Engineer: The target is UPF0235 protein B7Y25_06790 from Pseudomonadota: MTASFSSLFKKTTKGVTLRLKVSPRSRVSKITAIQDDEAPSTLDLFQEKILKVSLKEPPEKGRANAALLKLLSRTWKIPKTDLHLLTGETSSLKVLLIKGDPEDLQKTLEKWLAETSL

The starting minibinder is: SLRALKRSIIAEMSAPVLAYVRRNGVKSRSTLRAILDEFYNYAARRIDDDEFNAAVRAIVDRKLRATDDSSSSAELDRVVEEFLREVYEAA

The predicted pose of the binder on its target:
Amino acid sequence: MTASFSSLFKKTTKGVTLRLKVSPRSRVSKITAIQDDEAPSTLDLFQEKILKVSLKEPPEKGRANAALLKLLSRTWKIPKTDLHLLTGETSSLKVLLIKGDPEDLQKTLEKWLAETSL
Amino acid sequence: SLRALKRSIIAEMSAPVLAYVRRNGVKSRSTLRAILDEFYNYAARRIDDDEFNAAVRAIVDRKLRATDDSSSSAELDRVVEEFLREVYEAA
């Protein structure tokens, strides 16, 4: 485990956000990596990582997006109704909002980070 | 609402910028440019709103035009604070 909570997740007044890179039509549906964003930074004000996810489902008709939310809901034990795509509905690069109390979500997501082998 | 969420994201991003300014001060116009450019780039990656992102770029450009190489650190600190407020209001 090498990622800190704040490098991947950002607290907001409505919950927690993160960036995702999604690969549809894959052999397996799973979270594959936590990866550094390669964007240049002179002052390094914002450390940022991205969660990479592969999905078996195709992207058409929202099927990959539905599978994404189902996978993340199961992974974090957070209801799908609390998971919202803020950007990137038709793009491989997405921003997800996890709605809820930011402090409770932080505890849940930190536990997941500690237990995951990514 | 979408506006409230964008404002929340901007507020979250403002904290590390203000921490940097408090710890280091803005020592030069080139540091000011770096701060504003990093903020813009990070916001544009998280907020998919072309109109807002263009507004933020315009604010960056205006703040830089309002300063020069003789601007004091205290003046440049205030420019960052003003920038953050204006971006928040533009969301």

Analyst: All structures and binding effects here are predictions, as none of these binders has been made or tested.

Engineer: What do p.Tyr42Glu and p.Ala44Arg do together in the binder's second helix?

Analyst: They are predicted to boost binding greatly, and this design becomes the incumbent. Like the tyrosine, Glu42 rests against target Phe46, though it brings a negative charge near target Glu48. Position 44 makes no lasting contact either way. The binder shifts, moving its Leu5 from target Leu86 to Pro102 and bringing its Ile9 onto target Thr12. Neither mutation can take the credit alone.

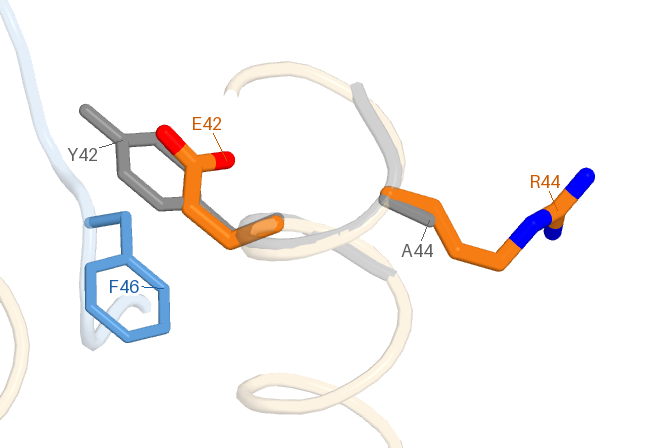
Mutations p.Tyr42Glu and p.Ala44Arg near target Phe46, with the old binder overlaid on the new pose, old side chains gray, new ones orange and target residues blue. The close-ups each come from a single predicted structure, whose polar contacts are dashed; the text counts only contacts that most of the models share.

Engineer: What about p.Glu42Gly?

Analyst: That is predicted to diminish binding sharply. Glycine loses the Phe46 contact, and the binder's Leu5 slips back to target Leu86. A side chain here probably helps hold the pose, and glycine may also loosen the helix.

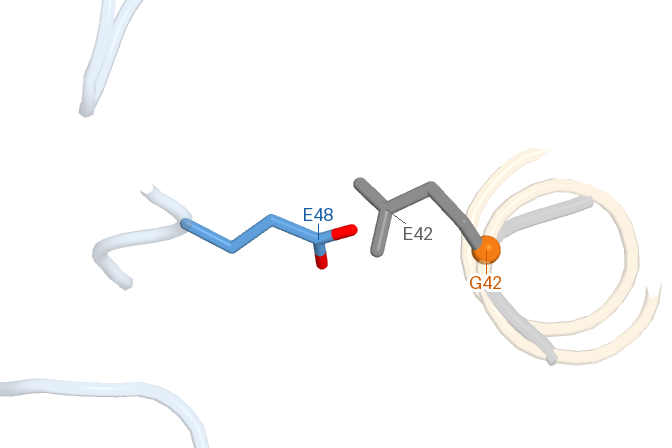
Mutation p.Glu42Gly near target Glu48, with the old binder overlaid on the new pose.

Engineer: And p.Glu38Gln, in the same helix?

Analyst: It is predicted to boost binding, giving a new incumbent. Both residues hydrogen-bond to the backbone of target Leu43 and Leu45, but glutamine trades side-on contact with Leu43 for Phe46. A neutral amide may sit more comfortably than a charge in this hydrophobic loop.

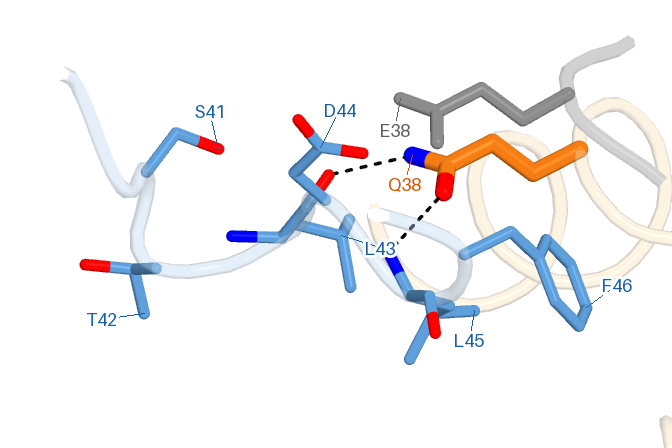
Mutation p.Glu38Gln beside target residues Ser41 to Phe46.

Engineer: How does p.Pro16Asn fare in the first helix?

Analyst: Predicted binding is essentially unchanged, so Pro16 stays. Asparagine touches target Phe46 as proline does, suggesting that this contact does not require the ring.

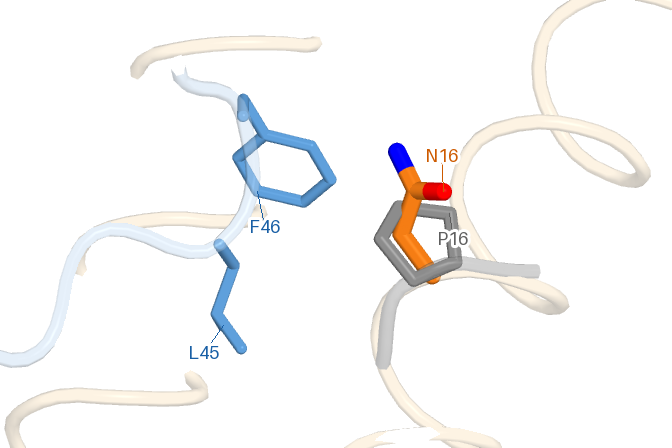
Mutation p.Pro16Asn beside target Leu45 and Phe46.

Engineer: Suppose we pair p.Glu12Asp with p.Ile35Phe?

Analyst: No appreciable change in binding is predicted, and neither is kept. Asp12 gives up target Ser6 and only grazes Lys11. Phe35 retains target Leu45 and adds Leu43, but the binder's Tyr20 loses Leu43, so gains and losses may cancel.

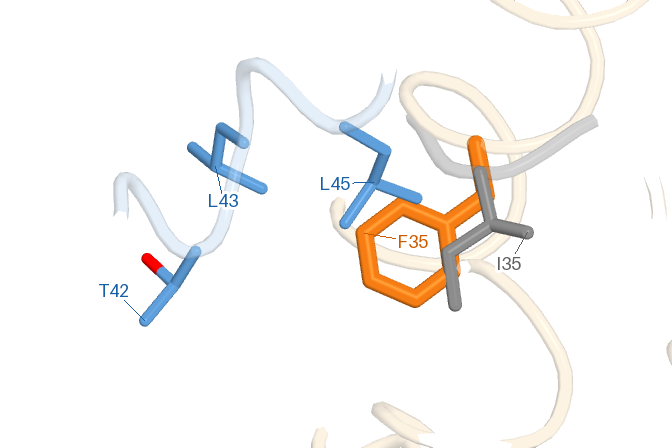
Mutation p.Ile35Phe beside target Thr42, Leu43 and Leu45.

Engineer: What happens with p.Arg46Gln, at the end of the second helix?

Analyst: The mutation is predicted to diminish binding. Arginine lies against target Lys10 and Thr12, despite the lysine's like charge, and its backbone hydrogen-bonds to target Thr13. Glutamine removes the charge pairing but loses the Lys10 contact and part of the bonding to Thr13.

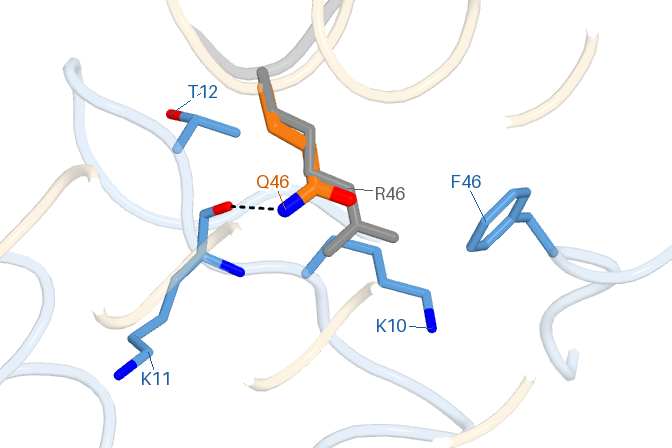
Mutation p.Arg46Gln beside target Lys10, Lys11, Thr12 and Phe46.

Engineer: And p.Arg46His?

Analyst: Histidine is also predicted to diminish binding. It preserves arginine's contacts with target Lys10, Thr12 and Thr13, so the contacts don't explain the drop.

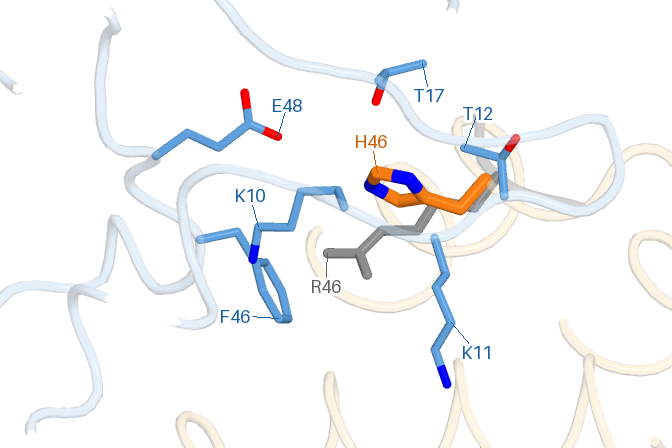
Mutation p.Arg46His near target Lys10, Thr12, Thr17 and Glu48.

Engineer: What if p.Phe39Tyr accompanies p.Arg46Thr?

Analyst: Together they are predicted to diminish binding, so Phe39 and Arg46 remain. Either ring at 39 just brushes target Phe46, and threonine keeps arginine's partners, while the binder's Gln38 loses some contact with target Leu45. The mutations can't be separated, but all these replacements for Arg46 are shorter and lack its full charge, so reach or charge may matter.

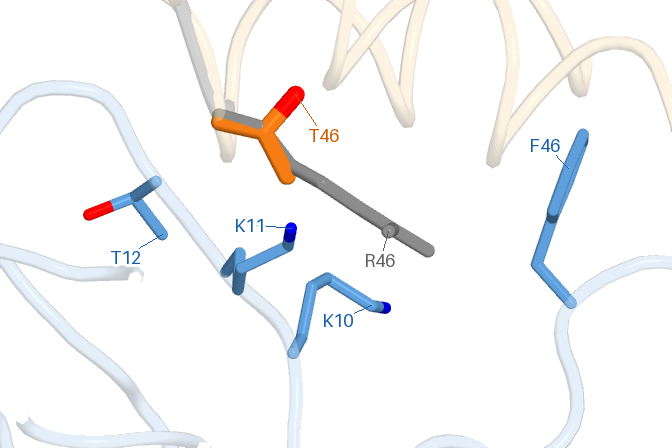
Mutation p.Arg46Thr beside target Lys10, Lys11, Thr12 and Phe46.

Engineer: How about p.Leu5Ile, early in the first helix?

Analyst: This one is predicted to boost binding and becomes the incumbent. Isoleucine meets target Thr13 and Pro102, just as leucine does. Along the helix, however, the binder's Ser8 gains a hydrogen bond to target Glu103, and its Glu12 gains one to the backbone of target Lys11. The different branching may seat the helix better.

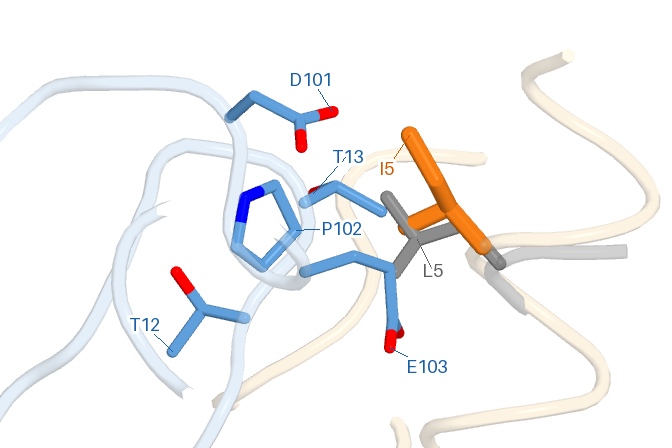
Mutation p.Leu5Ile near target Thr13, Pro102 and Glu103.

Engineer: What does restoring tyrosine with p.Glu42Tyr do?

Analyst: It is predicted to diminish binding substantially. In the incumbent, Glu42 forms a salt bridge with target Lys10. Tyrosine touches Lys10 and Phe46 and hydrogen-bonds to target Glu48, but cannot supply that bridge, and the first helix loses its newly gained hydrogen bonds. Since glycine also fares poorly, the acid itself seems valuable.

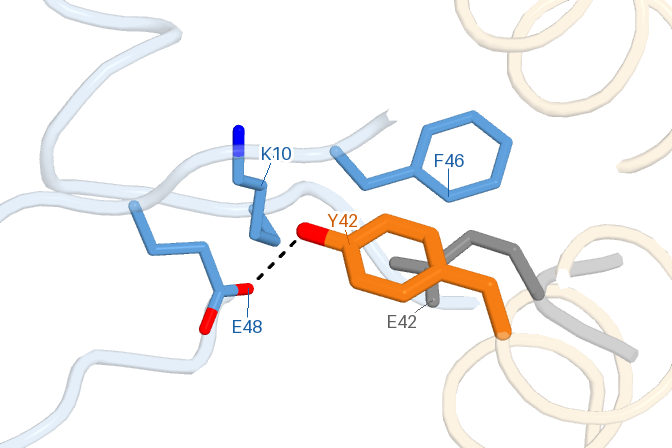
Mutation p.Glu42Tyr among target Lys10, Phe46 and Glu48.

Engineer: And p.Glu12His?

Analyst: The change is predicted to diminish binding. Glutamate sits against target Ser6 and Lys11 and bonds to the lysine's backbone, whereas histidine only skims them. Losing a negative charge beside lysine plausibly contributes.

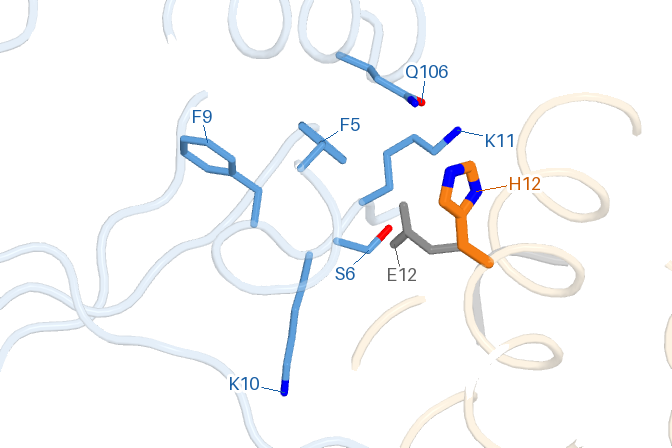
Mutation p.Glu12His near target Ser6, Lys11 and Gln106.

Engineer: What about a larger side chain in that helix, p.Ile9Trp?

Analyst: Tryptophan is predicted to diminish binding markedly. It touches target Lys11, Thr12 and Thr13 as isoleucine does, but the binder's Ile5 comes away from Thr13 and Pro102, and its Ser8 loses a hydrogen bond to Lys11. The bulky ring probably props the helix off the target.

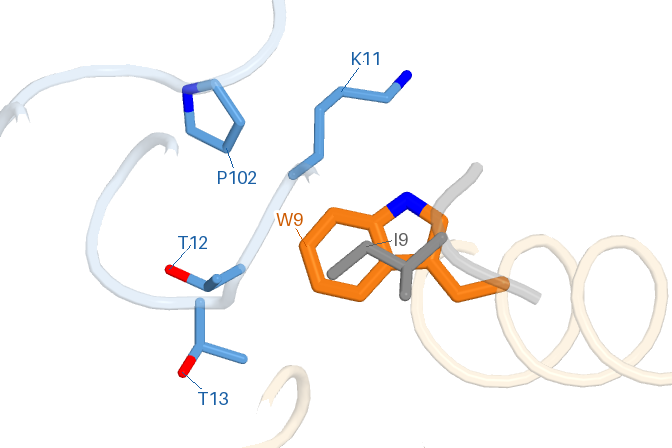
Mutation p.Ile9Trp near target Lys11, Thr12, Thr13 and Pro102.

Engineer: How do p.Ile5Ser and p.Phe39Arg fare together?

Analyst: The pair is predicted to diminish binding severely. Serine leaves target Thr13 and hardly reaches Pro102. Arg39 makes fuller contact with target Phe46, but the binder's Met13, Tyr20 and Ile35 lose their hold on target Phe46, Leu43 and Leu45, respectively. Both hydrophobic patches suffer, and either mutation could be responsible.

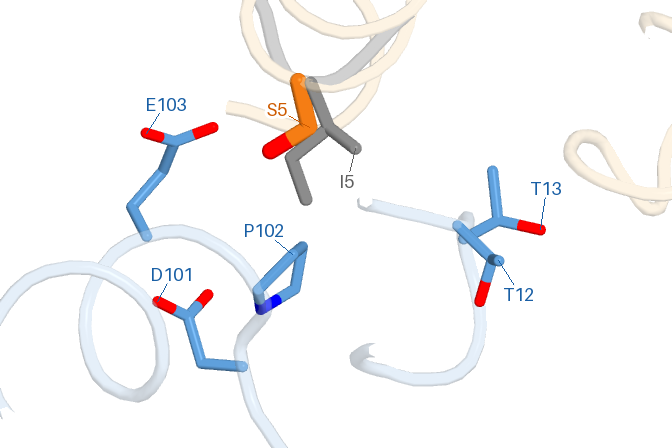
Mutation p.Ile5Ser near target Thr13, Pro102 and Glu103.

Engineer: And a smaller side chain, p.Ile9Thr?

Analyst: Threonine, too, is predicted to diminish binding greatly. It shares isoleucine's branching but is shorter and polar, losing target Thr13 and scarcely meeting Lys11 or Thr12. Taken with tryptophan, that suggests a site needing a close hydrophobic fit.

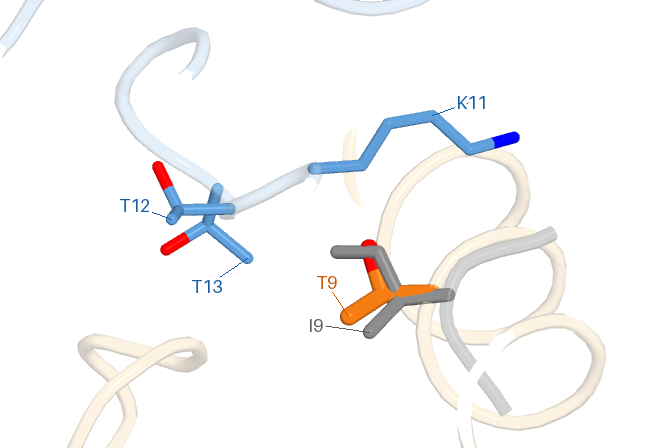
Mutation p.Ile9Thr beside target Lys11, Thr12 and Thr13.

Engineer: What comes of p.Glu12Ala with p.Val17Phe?

Analyst: This design is predicted to diminish binding steeply. Alanine loses glutamate's contacts with target Ser6 and Lys11. Phe17 keeps valine's contact with target Phe46 and adds Leu45, while the binder's Ile35 loses Leu45. The missing acid, crowding by the ring, or both could explain it.

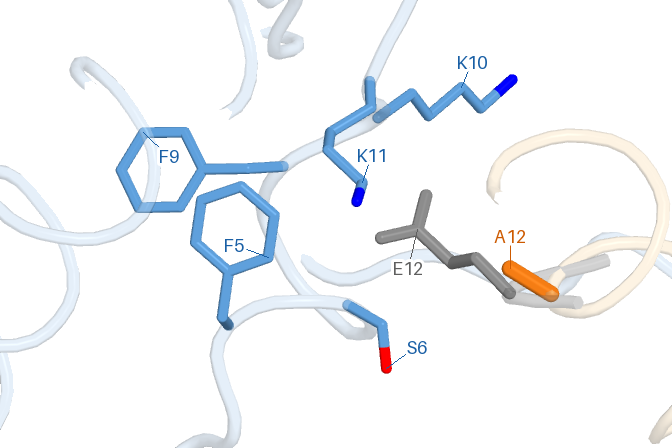
Mutation p.Glu12Ala near target Ser6, Lys10 and Lys11.

Engineer: What about p.Glu12Asp alone?

Analyst: Binding is predicted to stay about level, so Glu12 is retained. Aspartate gives up Ser6 and the backbone hydrogen bond but forms a salt bridge with target Lys11. Set against histidine, this suggests that charge matters more than length here.

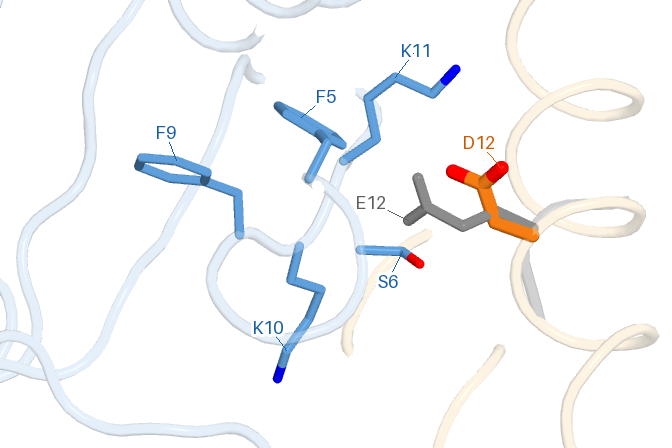
Mutation p.Glu12Asp near target Ser6, Lys10 and Lys11.

Engineer: And p.Ile9Met with p.Val17Leu?

Analyst: They are predicted to diminish binding considerably. Methionine keeps isoleucine's partners, and Leu17 adds target Leu45 to Phe46. However, the binder's Ile5 loses target Thr13, and its Glu12 exchanges Ser6 and the backbone bond for a salt bridge with Lys11. The longer side chains may unsettle the helix, though neither is isolated.

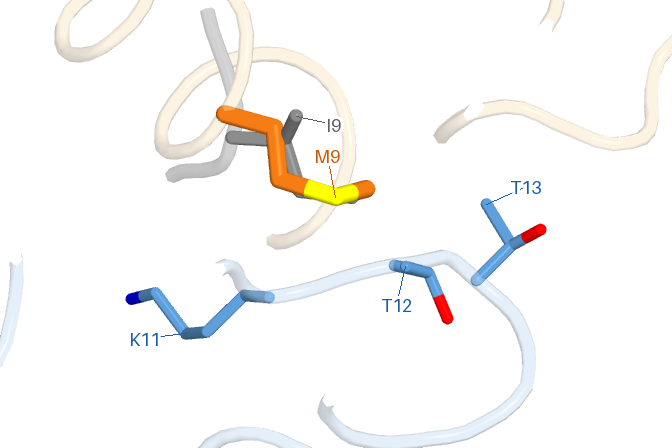
Mutation p.Ile9Met beside target Lys11, Thr12 and Thr13.

Engineer: Which design is best overall?

Analyst: The incumbent, carrying p.Leu5Ile, p.Glu38Gln, p.Tyr42Glu and p.Ala44Arg, is predicted to bind far better than the start, with a confidently modelled interface. Its sequence is: SLRAIKRSIIAEMSAPVLAYVRRNGVKSRSTLRAILDQFYNEARRRIDDDEFNAAVRAIVDRKLRATDDSSSSAELDRVVEEFLREVYEAA

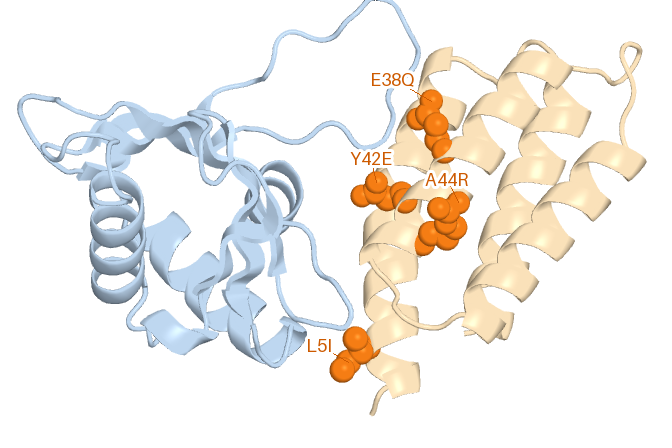
The final complex, with the target pale blue, the binder pale orange and side chains that differ from the start as orange spheres.

Engineer: What does this target want from a binder?

Analyst: Against the target's Lys10 to Thr13 loop and nearby Pro102, the predictions favor isoleucine at binder positions 5 and 9, an acid at 12 facing Lys11, glutamate at 42 facing Lys10, and arginine at 46, whose backbone bonds to Thr13. At the target's Leu43 to Phe46 loop, they favor neutral Gln38 bonding to the backbone, with the binder's Met13, Val17, Tyr20 and Ile35 covering the hydrophobic side chains. Position 16 tolerates asparagine.

They disfavor bulky or small polar residues at 9, histidine at 12, glycine or tyrosine at 42, and shorter replacements at 46. Serine at 5, arginine at 39 and larger residues at 17 are suspect, though seen only in paired mutations.